# Designing a minibinder for a GNAT family acetyltransferase

The target is an acetyltransferase (GNAT) family protein from Flavimaricola marinus.

Target sequence: MVGPVSALMIEAWPEWYGPGGQGDAAADLAKRGRHEGLPSGLVALVADAPVGTVALDATSYGAEPGEGPWMTGLVVCPKMRGRGIATALVAGAERFARALGYPEIHTATITASGLIRRQGWTLARSLDNGYDILRLALG

Starting binder: RKKLFILPLKDYLNAKVEVEQPSEDVIIKRVTYPNGKERVFRIERKDGRVILYVNGEEIGSAKDDKRQWNIFKEKLLGILKDI

This is the structural model for those sequences.
């Protein structure tokens, strides 16, 4: 069951997870699958097929001291985009972080800022390289 | 309509999968998650159609022929062809 989710990750970040990259998608998935707490993650299925995934990590690109947890690794299979899957994964990450007892959640993104803001997240800051740092109070 | 199912990776990656074929016309895949939840996928040939059920609910069908049965089996069992 690891192979289909690894494929989504490799397709999304081929320079990191692909051949010659420094990342190991199967190893990262194994970490997310071993325990309660962080790192952790969610998978979205249609029937039995993984169509998207998202992770929760203690830190992320752009993190400042005291910030976290971080929603990272949000990806949806290209053929399944535009069907609310990313929105559902973001909502799932919020619920998961809330269930773990966190008072807030953060993310760093270039391409998903509008989608995530529409879910009620707010802009904490924009970085010079085009990343937005977004956050949501979990209340 | 196809339904979206979101679950923790720890549950998905540790699920128990059992496959059985009670008849030529029926294949069942049972996925049992560590939290006790279960998803039962059934494909069957019936009344000239190939039908997919999830937990007893029909979620898809097509005209019964050898091609469609093989497509449904491939999707259910995750059998990959050469690319």
């Amino acid at each position: 069951m690891v192979g289909p989710v690894s494929a989504l990750m490799i397709e999304a970040w081929p320079e990191w997870y692909g051949p010659g990259g420094q990342g190991d998608a199967a190893a990262d998935l194994a970490k997310r699958g071993r325990h309660e707490g962080l790192p952790s993650g969610l998978v979205a299925l249609v029937a039995d097929a993984p169509v998207g995934t998202v992770a929760l990590d203690a830190t992320s690109y752009g993190a400042e001291p005291g910030e976290g947890p971080w929603m990272t690794g949000l990806v949806v299979c290209p053929k399944m985009r535009g069907r609310g899957i990313a929105t559902a994964l973001v909502a799932g990450a919020e619920r998961f972080a809330r269930a773990l007892g966190y008072p807030e959640i953060h993310t760093a993104t270039i391409t998903a800022s509008g989608l995530i803001r529409r879910q009620g997240w707010t802009l904490a800051r924009s970085l010079d390289n085009g990343y937005d740092i977004l956050r949501l109070a979990l209340g | 309509r196809k339904k979206l199912f979101i679950l923790p990776l720890k549950d998905y990656l540790n699920a128990k999968v059992e496959v059985e074929q009670p008849s030529e016309d029926v294949i069942i895949k049972r996925v049992t998650y560590p939290n006790g939840k279960e998803r039962v996928f059934r494909i069957e040939r019936k009344d000239g159609r190939v039908i997919l059920y999830v937990n007893g609910e029909e979620i898809g069908s097509a005209k019964d022929d050898k091609r469609q049965w093989n497509i449904f089996k491939e999707k259910l069992l995750g059998i990959l062809k050469d690319i």

All structures and binding outcomes here are computed predictions, not measurements.

## 1. N14H/Q21E/K81P

Should we worry that N14H/Q21E/K81P might spoil binding?

No, binding is predicted to improve, and this variant becomes the current lead. In a binder loop, His14 keeps asparagine's hydrogen bond to the backbone of target Gly33 and adds packing against target His35. Binder positions 21 and 81 make no lasting contact. The histidine ring is a plausible contributor, though its effect is not isolated.

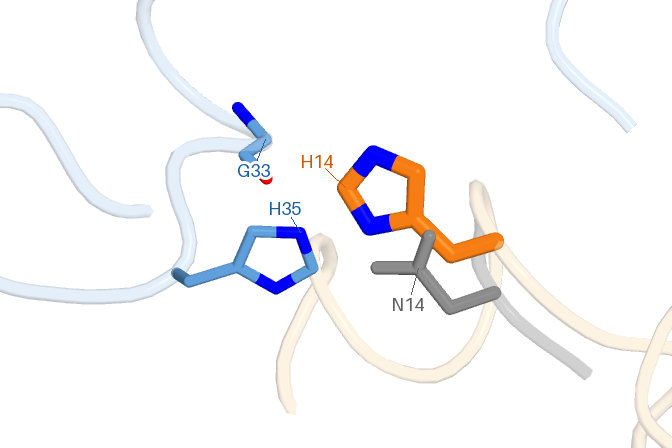
N14H beside target Gly33 and His35, with the old side chain gray, the new one orange and target residues blue. Dashes in these pictures mark polar contacts in a single prediction; the description keeps to bonds found in a majority of the models.

## 2. K2F/L4Y/K10T

Does binding get better or worse with K2F/L4Y/K10T?

Worse, the prediction says. Binder Phe2 adds contact with target Arg83, but binder Tyr4 trades leucine's contacts with target Ala44 and Val46 for Ala88. Binder Thr10 and His14 both lose target His35, and the binder shifts. The bulkier aromatic rings may fit this edge poorly.

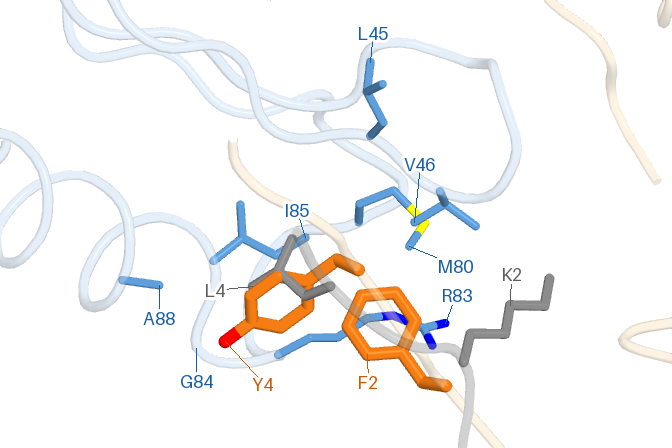
L4Y and K2F near target Val46, Arg83, Ile85 and Ala88.

## 3. I43L

Does I43L loosen the binder's hold?

Yes, the predicted hold is reduced. Neither side chain at this binder strand position steadily touches the target. Elsewhere, some contacts form while others vanish, including binder Leu4 against target Ala44, so the effect is probably indirect.

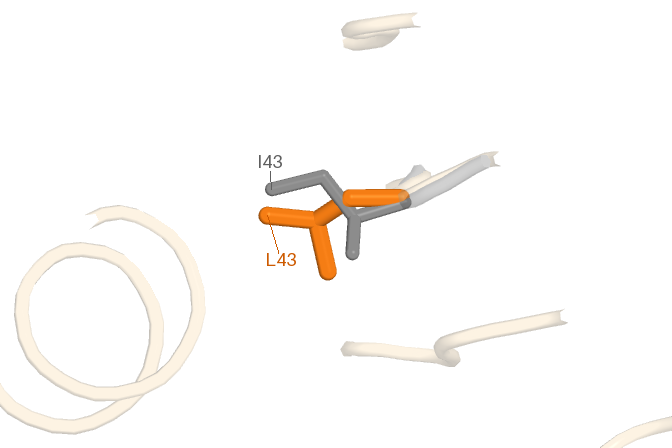
I43L, with the old binder overlaid on the new pose and no target residue close enough to draw.

## 4. L7A/H14N/P81K

How does L7A/H14N/P81K compare with the current lead?

It falls behind in predicted binding. Binder Ala7 keeps the backbone hydrogen bond to target Val43 but loses leucine's packing against Val43 and Leu45, presumably because a methyl group cannot reach. Binder Asn14 only grazes target Gly33. Since H14N and P81K undo part of the earlier improved variant, alanine cannot take all the blame.

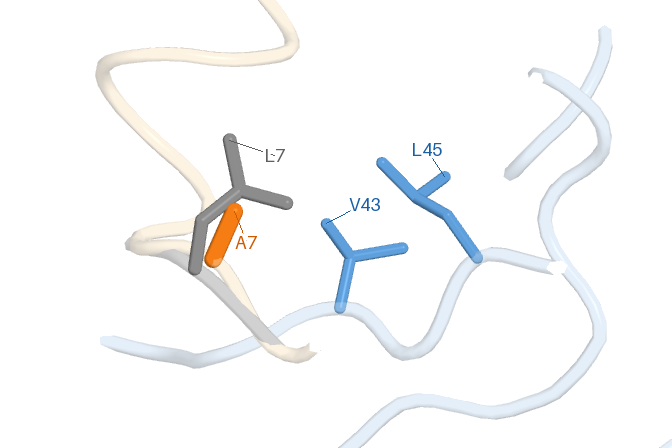
L7A beside target Val43 and Leu45.

## 5. I6P/L7E/Q68L

Would I6P/L7E/Q68L make this a poorer binder?

Yes, a far poorer one is predicted, with no reliable bound arrangement. In the current lead, binder Ile6 nestles among target Leu42, Ala44, Ala88 and Leu89, while binder Leu7 covers target Val43 and Leu45. Proline probably distorts this strand, and glutamate would bring charge to a nonpolar surface. Binder Gln68 has no regular contact to lose.

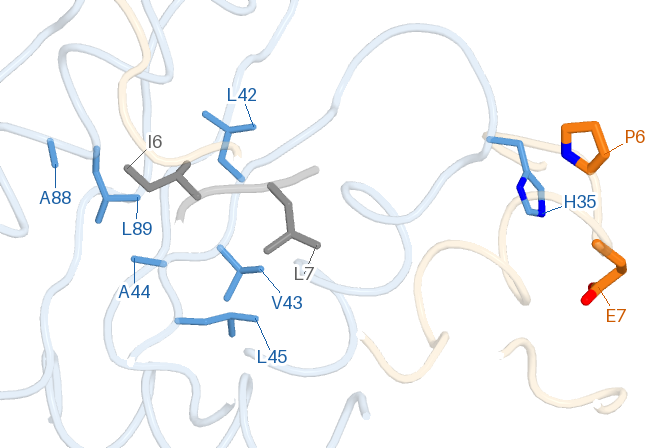
I6P and L7E overlaid on the earlier pose, near target Leu42, Val43, Leu45 and Leu89.

## 6. Y12D/H14Y/V19Y

Is there a binding penalty from Y12D/H14Y/V19Y?

Yes, a large predicted penalty, and the binder cannot be confidently placed. Binder Tyr12 normally lies against target Met1, Val5, Val43 and Leu45, a greasy patch likely to suit aspartate badly. The new tyrosines may also disturb the hydrogen bonds from binder His14 and Val19 to target Gly33 and Asp48, respectively.

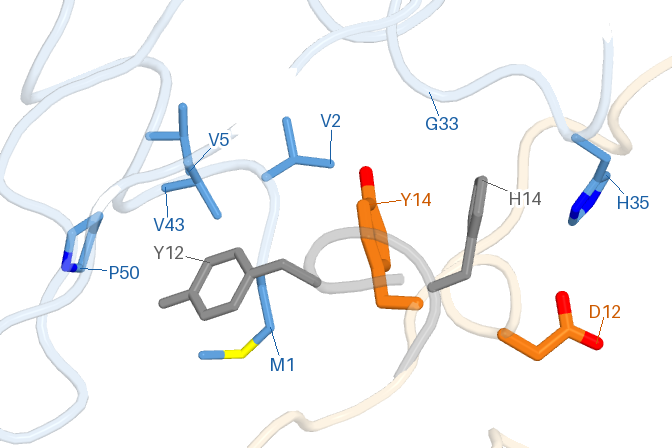
H14Y and Y12D overlaid on the earlier pose, near target Met1, Val5, Gly33, His35 and Val43.

## 7. E18T/P34E/I43L

Is E18T/P34E/I43L a threat to binding?

No, it is expected to enhance binding, and all three substitutions join the current lead. On the binder's second strand, Thr18 rests against target Asp48, which glutamate only brushed, so relief of charge repulsion may help. Binder Pro8 also gains target Phe96. Binder Glu34 and Leu43 make no persistent contact. I43L, unfavorable alone, is apparently offset or tolerated here.

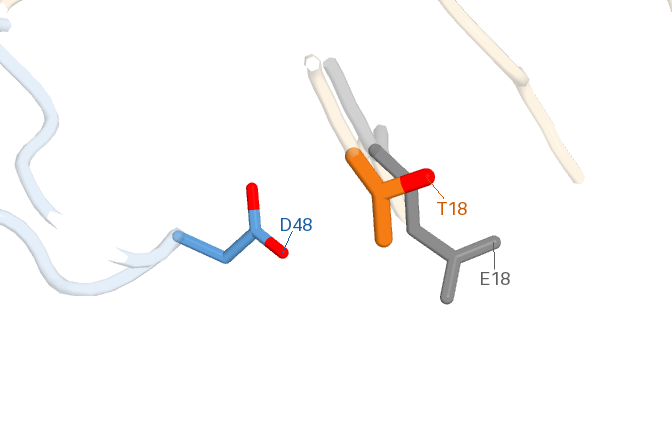
E18T beside target Asp48.

## 8. I6V/L7V/K16I

Which way does binding move with I6V/L7V/K16I?

It is predicted to get much worse, leaving no dependable pose. Valine keeps binder positions 6 and 7 hydrophobic, but may be too short to fill the target surface around Leu42, Val43, Leu45 and Leu89. Binder Lys16 only skims target Met1 beforehand, and its replacement's role is unclear.

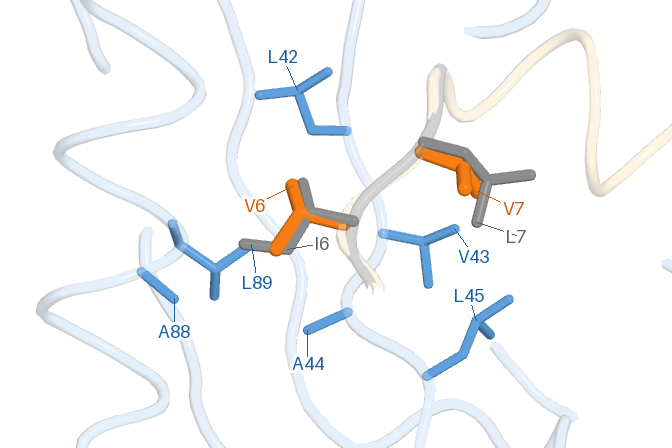
I6V and L7V near target Leu42, Val43, Leu45 and Leu89.

## 9. A62S

Does A62S weaken the binder's grip?

Yes, the computed grip is weaker. This position in the binder's sixth strand has no stable target contact before or after, and the contacts do not explain the result.

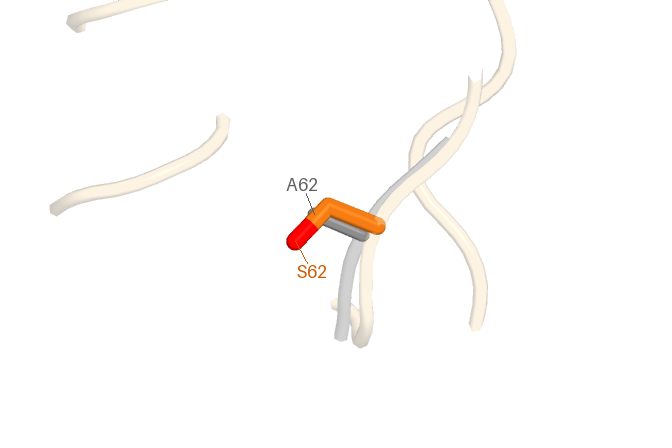
A62S, with the old binder overlaid on the new pose and no target residue near enough to show.

## 10. P8D

How does P8D stack up against the current lead?

It trails in predicted binding. Pro8, ending the binder's first strand, leans on target Phe96, whereas aspartate merely brushes target Gly41 and Leu42. Neighboring binder Leu7 also loses its packing against target Val43. New polar contacts elsewhere apparently cannot make up for the lost nonpolar fit.

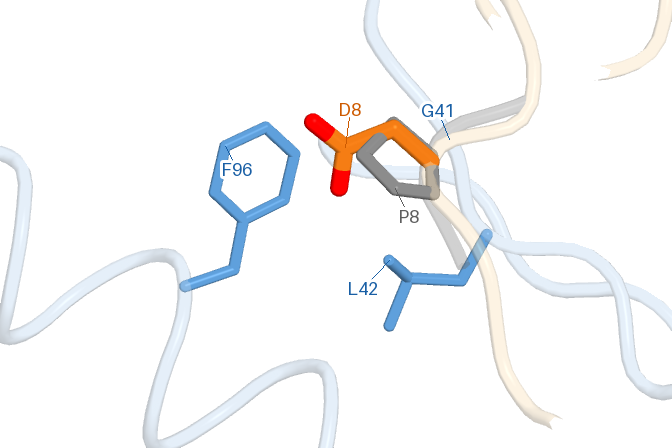
P8D near target Gly41, Leu42 and Phe96.

## 11. K10E/L13P/I79E

Suppose the binder carries K10E/L13P/I79E: is it any poorer?

Yes, much poorer in the prediction, and its placement is uncertain. In the current lead, binder Leu13 touches target Val2 and Leu29 and forms a backbone hydrogen bond with target Met1. Proline could disrupt its helix. The glutamates replace binder Lys10, against target Gly33 and His35, and binder Ile79, against target Arg95 and Phe96, so any of the three could contribute.

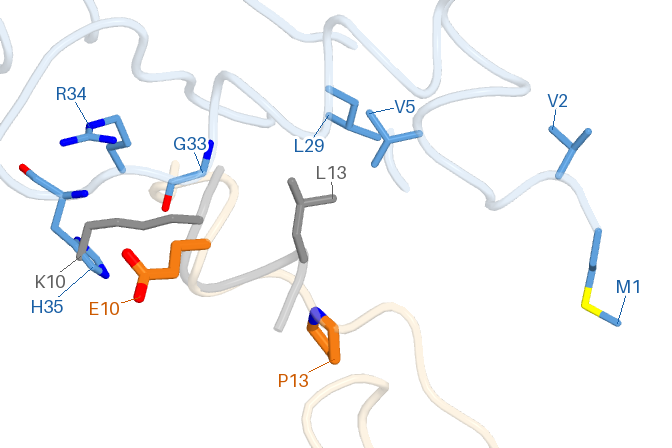
K10E and L13P near target Met1, Val2, Leu29, Gly33 and His35.

## 12. L9A/L13F/P81N

Does L9A/L13F/P81N cost any binding?

Yes, the predicted cost is large, and no convincing complex emerges. Leu9, in the binder's first helix, ordinarily fits among target Val5, Leu29, Arg32, Gly41 and Leu42. Alanine probably leaves a hollow there, while phenylalanine may be too bulky for binder Leu13's site. Binder Pro81 has only a glancing contact with target Ala99 to lose.

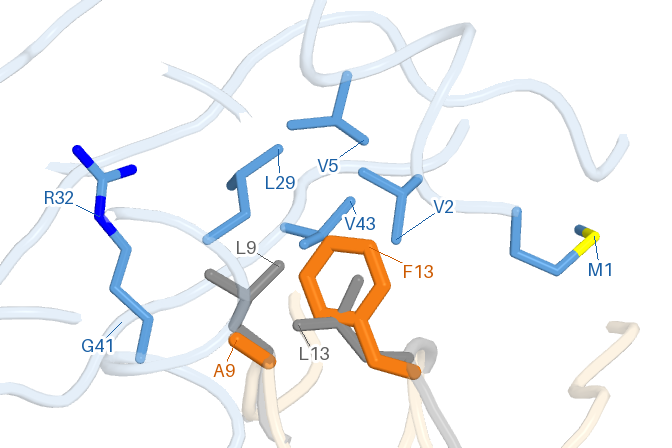
L9A and L13F near target Val2, Val5, Leu29, Arg32 and Gly41.

## 13. L4R/I6M/K10Q

Is there reason to fear for binding with L4R/I6M/K10Q?

Yes, binding is predicted to worsen sharply. Binder Arg4 gives up leucine's packing against target Ala44, Val46 and Ile85, as might be expected of a charged group on a hydrophobic patch. Binder Met6 loses target Ala44, and binder Gln10 loses target His35. A new backbone hydrogen bond between binder Lys3 and target Ala47 does not rescue the variant.

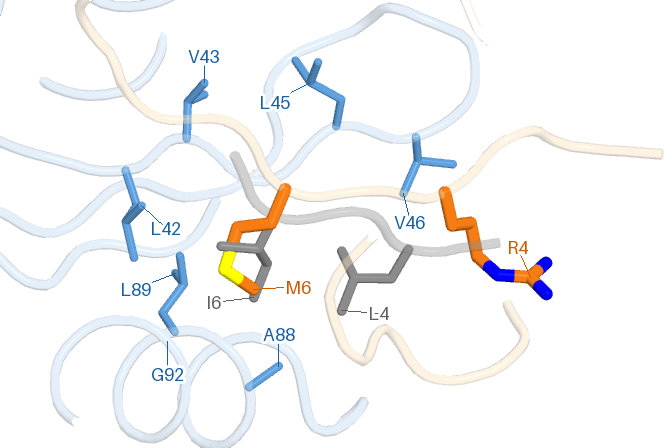
I6M and L4R near target Leu42, Val46, Ala88 and Leu89.

## 14. K3E/Y12K/L80P

Is binding stronger or weaker with K3E/Y12K/L80P?

Far weaker, as modelled. Binder Lys12 gains a salt bridge and a hydrogen bond with target Asp48 but loses tyrosine's contacts with target Met1, Val5 and Pro50, and the pose moves. Binder positions 3 and 80 have little contact to begin with, suggesting that a charge pair is a poor exchange for the ring's broad packing.

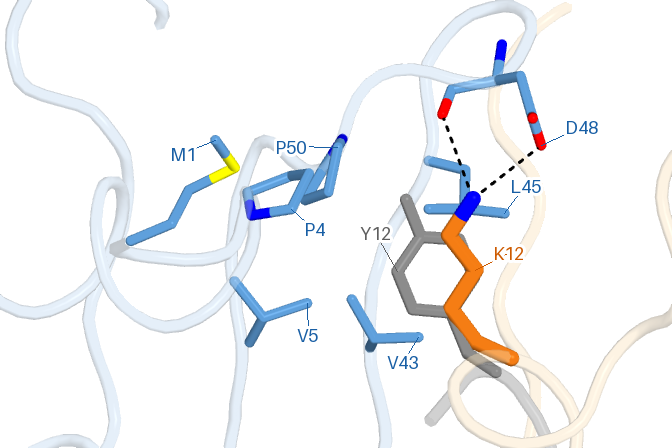
Y12K near target Met1, Val5, Val43, Leu45, Asp48 and Pro50.

## 15. F5N/L13F/L80E

Does F5N/L13F/L80E reduce the hold on the target?

Yes, the predicted hold drops greatly. Binder Asn5 keeps the backbone hydrogen bond to target Leu45, but binder Phe13 loses leucine's contacts with target Met1, Val2 and Leu29 as the binder repositions. Binder Glu80 loses a faint contact with target Ala99. Both Phe13 variants fare badly, suggesting a poor fit, although each carries other substitutions.

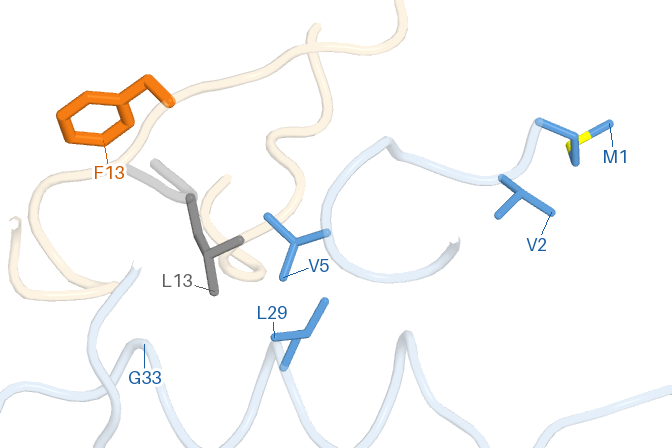
L13F near target Met1, Val2 and Leu29.

## 16. L7Y/T18K/G78I

Where does L7Y/T18K/G78I stand against the current lead?

Far behind in predicted binding, with no trustworthy pose. Each substitution enlarges a binder residue: Leu7 against target Val43 and Leu45, Thr18 against target Asp48, and Gly78 near target Phe96. Crowding may outweigh any attraction between the new lysine and target Asp48.

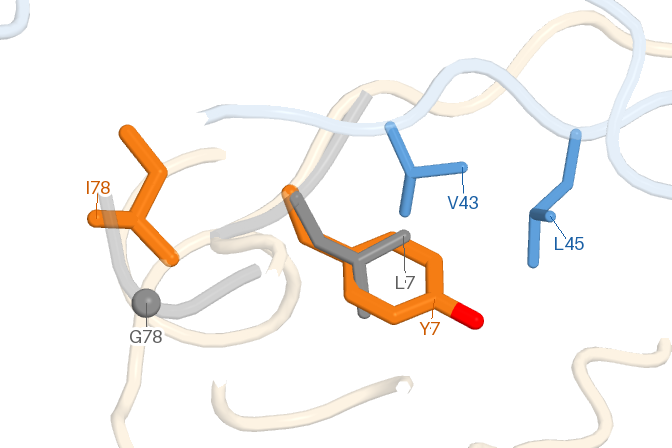
L7Y and G78I, with target Val43 and Leu45.

## 17. E74L

With E74L in place, would the binder be poorer?

No, it is predicted to be better, and this variant becomes the current lead. In the binder's second helix, Glu74 both packs against target Arg95 and forms a salt bridge with it. Leucine keeps only the packing. It may suit arginine's hydrocarbon stem while avoiding the cost of stripping water from a carboxylate, though no added contact accounts for the gain.

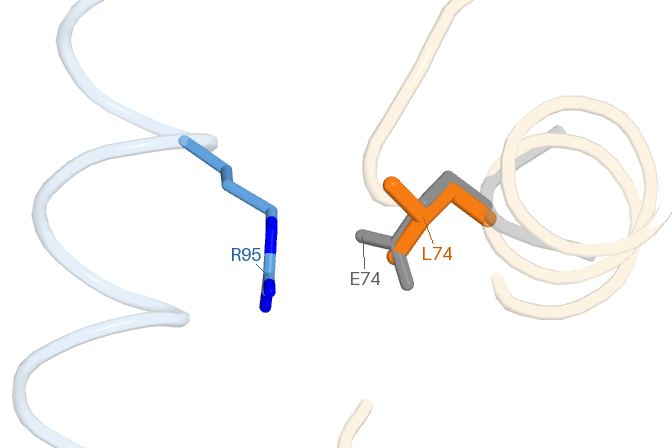
E74L beside target Arg95.

## 18. L7Y

Any binding penalty from L7Y alone?

Yes, a large one is predicted. Binder Tyr7 retains the backbone hydrogen bond to target Val43 and contact with Leu45, but no longer packs against Val43. Binder Leu4, Pro8 and Thr18 also lose target Val46, Phe96 and Asp48, respectively. The larger ring seems to unsettle the wider interface, which could also explain much of variant 16's result.

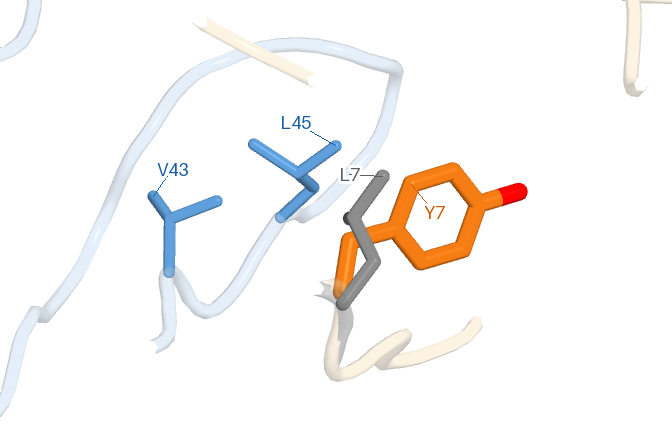
L7Y beside target Val43 and Leu45.

## The final design and what this target wants

Variant 17 is the best overall. It carries N14H/E18T/Q21E/P34E/I43L/E74L/K81P and is predicted to bind far better than the starting design, with a confidently modelled interface.

Final binder: RKKLFILPLKDYLHAKVTVEEPSEDVIIKRVTYENGKERVFRLERKDGRVILYVNGEEIGSAKDDKRQWNIFKLKLLGILPDI

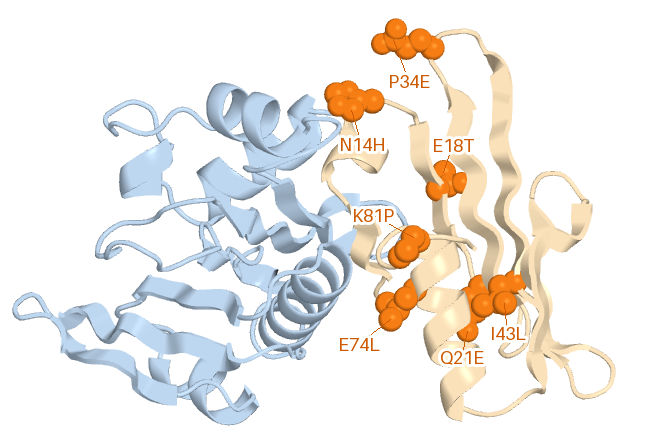
The whole final complex, with the target pale blue, the binder pale orange and side chains that differ from the start as orange spheres.

The predictions favor a binder whose backbone pairs with target Gly41, Val43 and Leu45, supported by closely fitting nonpolar side chains at binder Leu4, Ile6, Leu7 and Pro8. In the adjoining helix, they favor leucines at 9 and 13 and an aromatic ring at 12, covering the target's hydrophobic surface around Val2, Val5, Leu29 and Val43. Single substitutions support Leu7 and Pro8 directly, while the other preferences are inferred from combined changes.

At the edges, the favored design places binder Lys10 and His14 by target Gly33 and His35, neutral binder Thr18 by target Asp48, and hydrophobic binder Leu74 and Ile79 by target Arg95. The predictions argue against shrinking, enlarging or charging the central hydrophobic residues, introducing proline at binder positions 6 or 13, and trading close packing for a salt bridge.